Tuning a helical minibinder against NifX

A lone tryptophan stands out in the binding site on NifX, a nitrogen fixation protein from Paenibacillaceae. It shares the site with leucines, methionines and several positively charged residues.

Target sequence: MKVAFASKDGKRIDAHFGQCSSFSIFELKEEKYRWLESRTVHADSDTDEHDIRVARRVESIGDCTLLFVSSIGNDAVKQLMKDGIMILKVEPESEVIPQMDGLLNLLRERPPLWLVKAARRAGEWSD

Starting binder, 86 residues: HFKNIFEFYYDLEPIFELIQEIEEALKKEPDEEIEKKFNKLDDRFYDLLADFISSGDKAKLDKERLDMFREEFENLLKEYKKKHGQ

Computed backbone of the complex, before any changes:
């Protein structure tokens, strides 16, 4: 399964979802993770309204199961959750790698059922 | 600290399971009246979740509100099953 981070530098979770210019994408597979890519969001037009900017970012991570973010608006949360993306709001400037380490530990102990189903659908969950 | 982020999702599991069961039932045997009630309830539930996550206000996602939603989804599923002989 894929995990997205709203991060400008790929090291810290520091961007508002609706303003984020790139997402750092990790793959979690077979009780391991690896960095996949820095996914650049297609540039906004000066005339783009808020809903379009949000939709562009939602689509950009549409293949992900989890989003780690420090700040996100109500409408973006609702769209992502209806698309089956779990949102993990963390303190601003939280480091990316410790979140991935914590996620692996949680998946081994007692993951939420929703997350287990998402991982099994992707063929990534063997526990 | 990290486990606390997921604790609210554990409390949501029974509600997400009910939502999924109602969605699957409606997909197999549609019911306009039940679907209309479900869409309104579902929208109110995701509004609550969105308010909690966007604000970080723990008071927005208390056990009493979650229990009320769980009961409302349960009652809707019971209504569907009674109407459709399941």
């Amino acid at each position: 399964m894929k995990v997205a981070f709203a991060s400008k530098d790929g090291k810290r979770i520091d961007a508002h979802f609706g303003q984020c210019s790139s997402f750092s994408i990790f793959e979690l597979k077979e009780e391991k993770y690896r960095w996949l890519e820095s996914r650049t969001v297609h540039a906004d037009s000066d005339t783009d309204e808020h809903d379009i900017r949000v939709a562009r970012r939602v689509e950009s991570i549409g293949d992900c199961t989890l989003l780690f973010v420090s700040s996100i608006g109500n409408d973006a949360v609702k769209q992502l959750m209806k698309d089956g993306i779990m949102i993990l709001k963390v303190e601003p400037e939280s480091e990316v790698i410790p979140q991935m380490d914590g996620l692996l530990n949680l998946l081994r102990e007692r993951p939420p059922l929703w997350l287990v189903k998402a991982a099994r659908r992707a063929g990534e969950w063997s526990d | 600290h990290f486990k606390n982020i997921f604790e609210f999702y554990y409390d949501l599991e029974p509600i997400f399971e009910l939502i999924q069961e109602i969605e699957e039932a409606l997909k197999k045997e549609p019911d306009e009246e039940i679907e209309k009630k479900f869409n309104k309830l579902d929208d109110r539930f995701y509004d609550l979740l969105a308010d909690f996550i966007s604000s970080g206000d723990k008071a927005k996602l208390d056990k009493e509100r979650l229990d009320m939603f769980r009961e409302e989804f349960e009652n809707l599923l019971k209504e569907y099953k009674k109407k459709h002989g399941q």

The structures and binding effects described here are a model's plausible guesses, not measurements. Each variant is built on and compared with the parent, meaning the best design so far.

1. F16W and I53F enlarge two binder residues. F16, on helix 1, grazes target M81, while I53, on helix 2, rests against target V77, M81 and I87. The variant underperforms in silico and is dropped. Both new residues keep these partners, and F53 adds a backbone hydrogen bond to target K89, but binder D43 loses its salt bridge to target K78. The added bulk may shift helix 2.

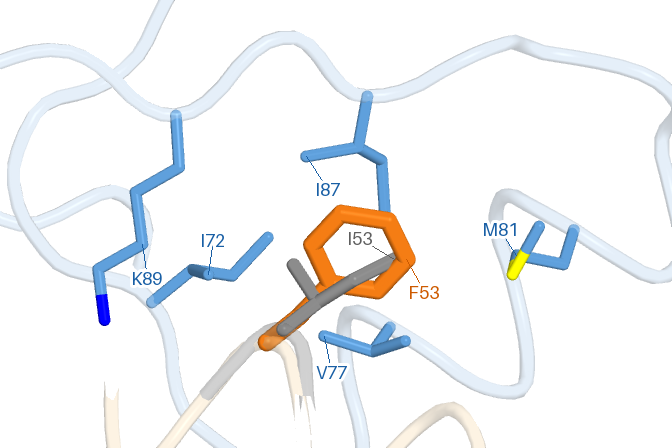
I53F beside target V77, M81, I87 and K89, with the old side chain gray, the new one orange and target residues blue. In every panel, a dashed line is a polar contact in that particular model; some don't hold up in repeat predictions, and the text doesn't count them.

2. F2Y and E13A alter helix 1. F2 lies against target F68, Q99, G102, L103 and L106, while E13 touches target P112 and L113 and hydrogen-bonds to the latter's backbone. The pair is predicted to be tolerated, and the parent stays. Y2 has no lasting partner and A13 touches target W114, so the lost contacts may be dispensable or compensated.

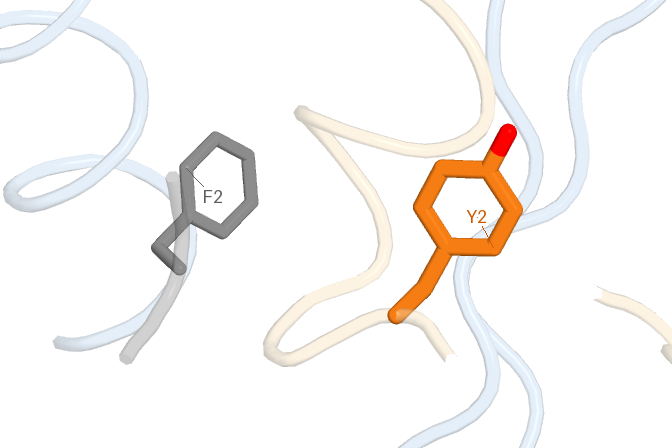
F2Y, with the old binder laid onto the new pose and no target residue near enough to draw.

3. E13D shortens the glutamate beside target L113, and S54L replaces a serine that sits against target G73 and N74. The predicted effect is negative. D13 hydrogen-bonds to the backbone of target W114 instead, and L54 meets target I72, N74 and V77. Binder D51 loses its hydrogen bond to target N74, perhaps because leucine crowds that corner.

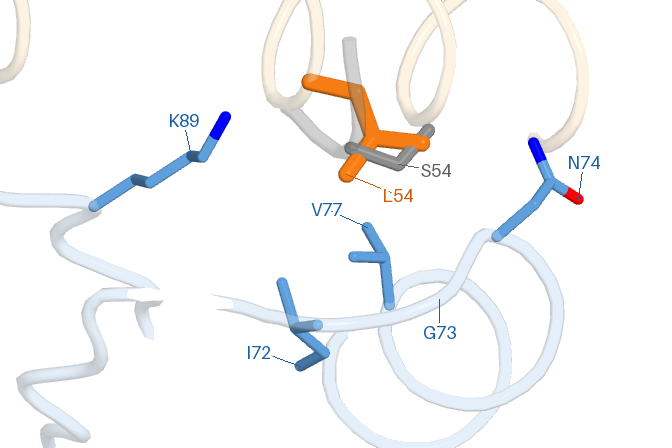
S54L among target I72, G73, N74, V77 and K89.

4. Y10K replaces a tyrosine that contacts target R110 and P112 and hydrogen-bonds to the R110 backbone, while L49F enlarges a leucine on target M81. By the model, this variant is less likely to bind. K10 finds no stable contact. F49 still meets M81, but binder I53 loses target M81 and I87. Either the missing tyrosine or crowding on helix 2 could be responsible.

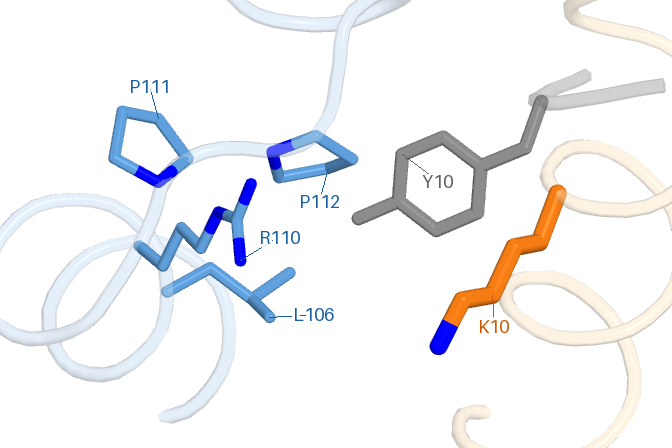
Y10K near target L106, R110, P111 and P112.

5. D47E lengthens an aspartate salt-bridged to target K78, and S54Y puts a ring where serine meets target G73 and N74. The pair is predicted to be severely damaging. The binder can no longer be placed reliably, so there are no contacts to explain the result.

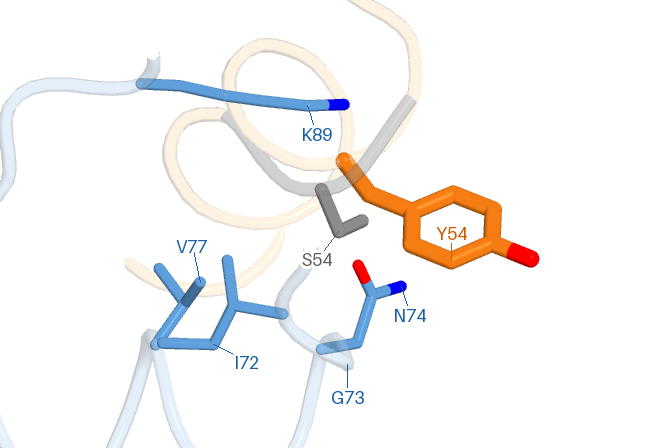
S54Y with target I72, G73, N74, V77 and K89.

6. F6L shrinks a residue nestled among target M86, L88, L103, L106 and P112, and L49T shrinks the leucine on target M81. The substitutions are expected to reduce affinity. T49 keeps its partner, but L6 reaches only L106, and binder F2 and Y9 also lose contacts. Leucine probably underfills this hydrophobic patch, although threonine may contribute.

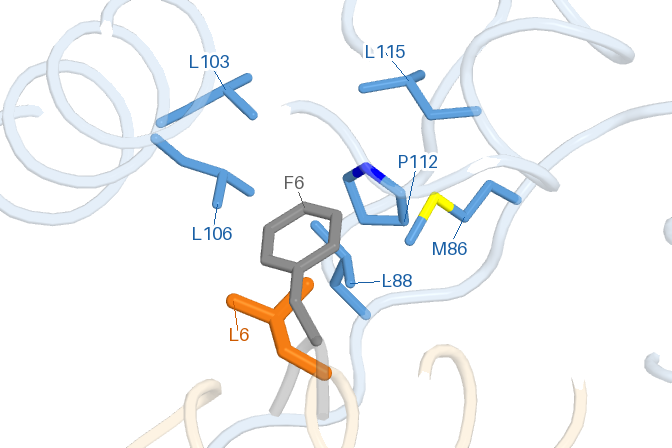
F6L among target M86, L88, L103, L106 and P112.

7. Y46F removes the hydroxyl from a ring lying on target K78, M81 and K82, and I53F again replaces the isoleucine on target V77, M81 and I87. The variant underperforms in silico. F46 loses K78, while F53 keeps the isoleucine's partners. As in variant 1, the bridge from binder D43 to target K78 disappears, casting suspicion on the shared I53F.

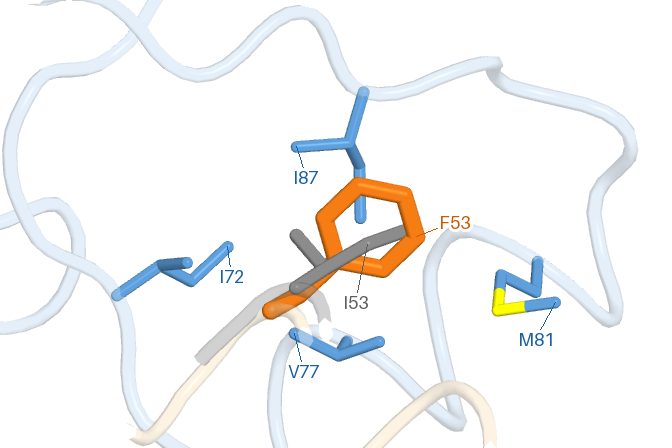
I53F beside target I72, V77, M81 and I87.

8. Q20F replaces a glutamine hydrogen-bonded to target K117, and Y46L replaces the tyrosine on target K78, M81 and K82. The variant outperforms in silico and becomes the parent. F20 lies against target L113 and K117, L46 keeps M81 and K82, and binder E23 gains a salt bridge to target R121. Lysine's hydrocarbon stem can pack against nonpolar groups, which may suit both substitutions, though neither is tested alone.

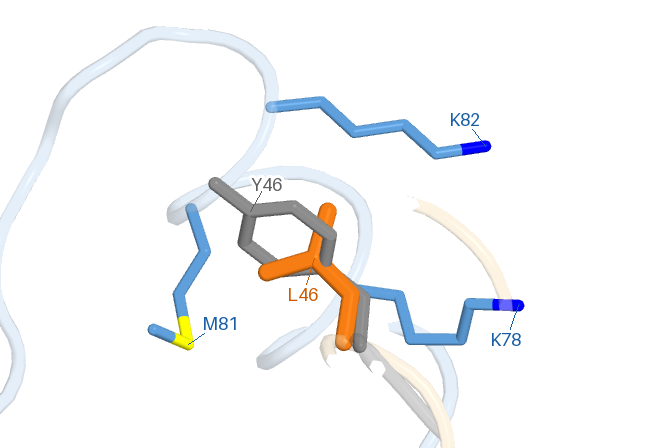
Y46L against target K78, M81 and K82.

9. Y10Q removes a ring now resting on target L106 and P112, and S54F replaces the serine at target G73 and N74. The predicted effect is strongly negative. Q10 only brushes target W114, whereas F54 keeps the serine's contacts. Lost aromatic packing is a plausible cause, as in variant 4, but the change at 54 may also cost something.

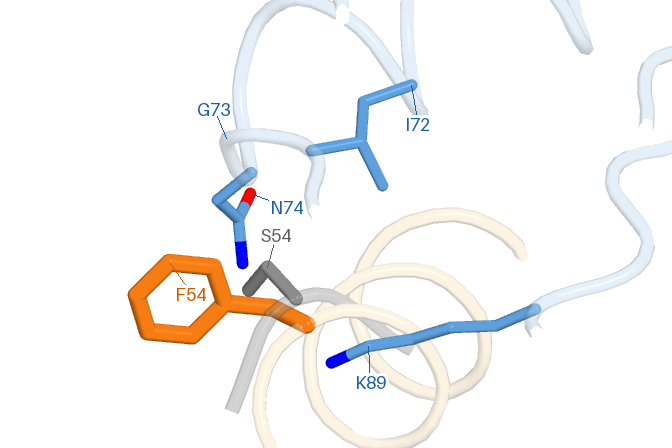
S54F beside target I72, G73, N74 and K89.

10. I5P replaces an isoleucine touching target L88 and V90, and L76I alters a binder helix 3 residue with no regular target partner. The predicted effect is neutral, and neither is kept. P5 still touches L88, and I76 stays unengaged. Proline usually disrupts helices but is probably accommodated this near the start of one.

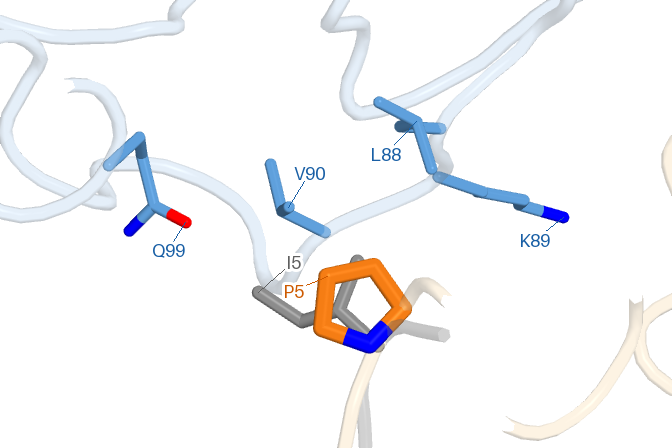
I5P near target L88, K89, V90 and Q99.

11. F20N removes the ring on target L113 and K117, and E24F replaces a glutamate with no settled contact. The variant performs about like its parent in silico and is not adopted. Neither new residue engages the target, but binder Y10, L46 and I53 gain contacts. These may compensate, or the ring at 20 may contribute little.

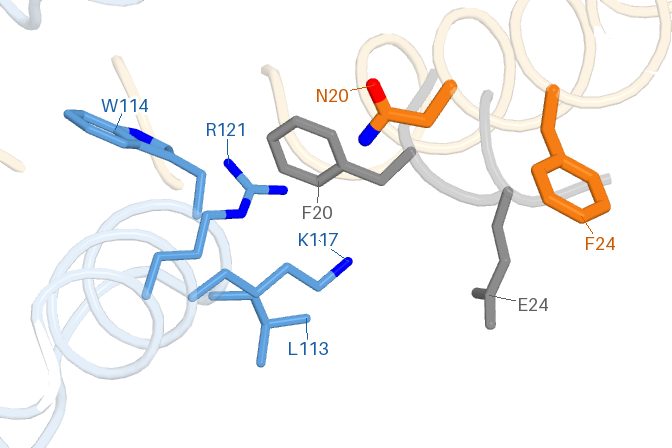
F20N and E24F with target L113, W114, K117 and R121.

12. F20W enlarges that same ring on target L113 and K117, and A50K replaces an alanine tucked against target V77 and K78. By the model, the variant is far less likely to bind. W20 adds target W114, but K50 brings its positive charge close to K78, and binder E23 loses its bridge to target R121. Charge repulsion is a likely contributor.

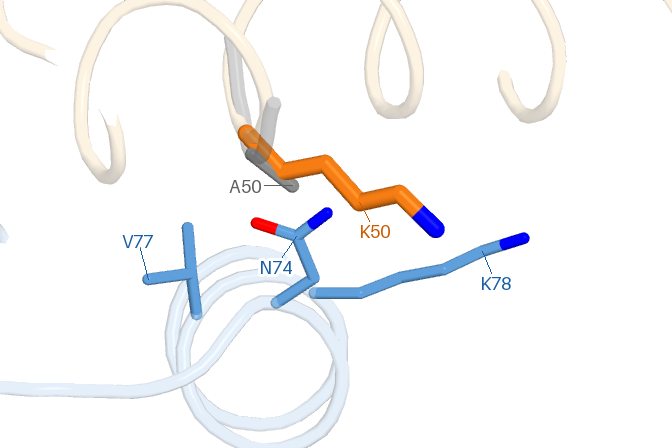
A50K beside target N74, V77 and K78.

13. F6Y adds a hydroxyl to a ring now touching target L88, L103, L106 and W114, and E24D shortens the unengaged glutamate. The pair is expected to enhance affinity, and this variant becomes the parent. Y6 contacts target M86, L88 and L106, D24 forms a salt bridge with target K117, and binder Y9, Y10 and L46 gain packing. The charge pair, the resettled rings or both could account for the gain.

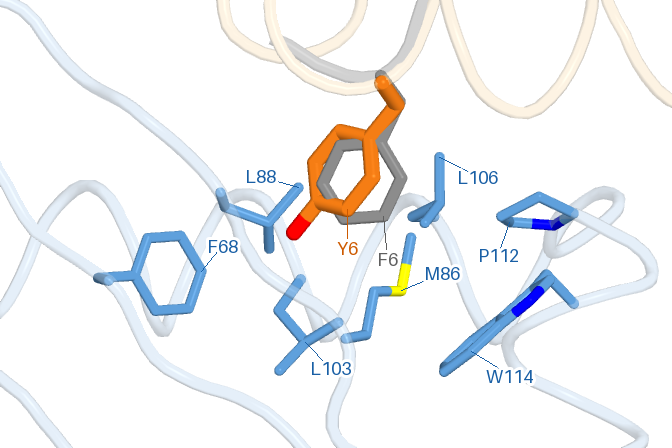
F6Y among target M86, L88, L103, L106 and W114.

14. D43G removes an aspartate now bridging target K78 and K82, and I53Y enlarges the isoleucine on target V77. The substitutions are predicted to be highly damaging. G43 loses touch with the target, while Y53 adds packing on target I87 and K89 and a hydrogen bond to the I87 backbone. Lost salt bridges, glycine's weak helix preference or bulk at 53 may outweigh those additions.

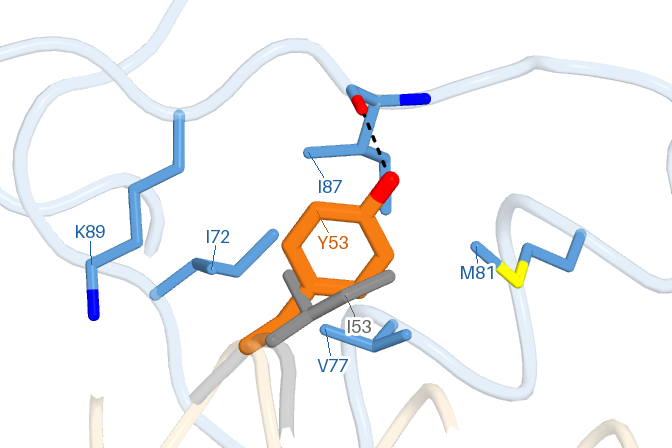
I53Y beside target V77, M81, I87 and K89.

15. F16Y modifies a ring now resting on target W114, and D51H replaces an aspartate hydrogen-bonded to target N74. The predicted effect is negative. Y16 contacts target K117 instead, and H51 scarcely reaches N74. Either lost interaction could explain the decline.

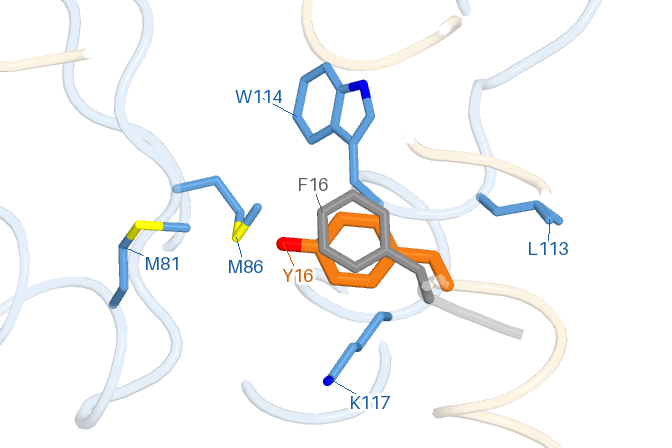
F16Y near target M81, M86, L113, W114 and K117.

16. D43Y replaces the aspartate paired with target K78 and K82, and S54A trims the serine at target G73 and N74. The pair is expected to reduce affinity sharply. Y43 only skims K78, while A54 preserves the serine's contacts. Together with variant 14, this suggests that the negative charge at 43 matters.

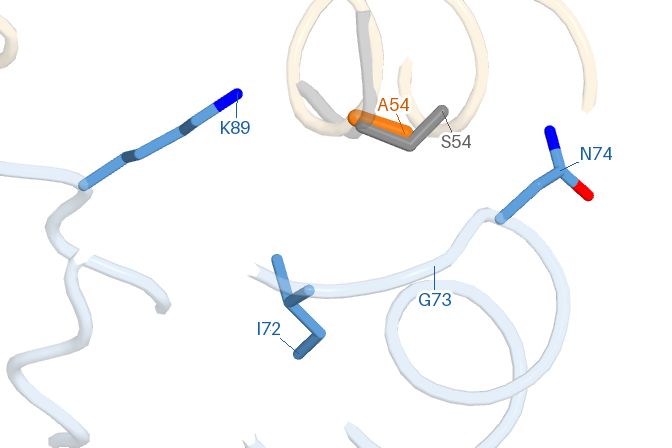
S54A beside target I72, G73, N74 and K89.

The best design is variant 13, which carries F6Y, Q20F, E24D and Y46L. By the model it is far more likely to bind than the starting binder, and its interface is confidently predicted.

Final sequence: HFKNIYEFYYDLEPIFELIFEIEDALKKEPDEEIEKKFNKLDDRFLDLLADFISSGDKAKLDKERLDMFREEFENLLKEYKKKHGQ

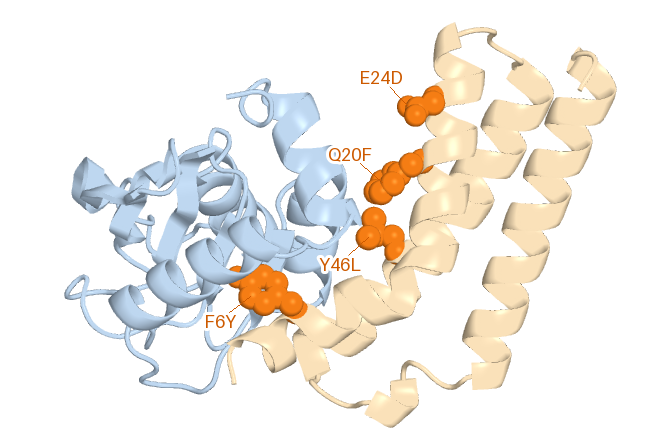
The final complex, with the target pale blue, the binder pale orange and side chains that differ from the start as orange spheres.

Because the substitutions come in pairs, each positional preference is an inference. On binder helix 1, the predictions favor aromatic rings at 6, 9 and 10, covering target M86, L88, L106 and P112, and phenylalanine at 16 against target W114. Acidic residues at 23 and 24 complement target R121 and K117. Binder positions 2, 5 and 20 appear more forgiving.

On helix 2, the predictions favor aspartates at 43 and 47 facing the target's K78 and K82 patch, leucines at 46 and 49 on target M81, and aspartate at 51 for target N74. They also favor keeping alanine at 50, isoleucine at 53 and serine at 54, where even alanine appears only in a much poorer variant. They argue against removing the rings at 6 or 10, losing the charge at 43, placing a positive charge at 50, and adding aromatic bulk at 49, 53 or 54.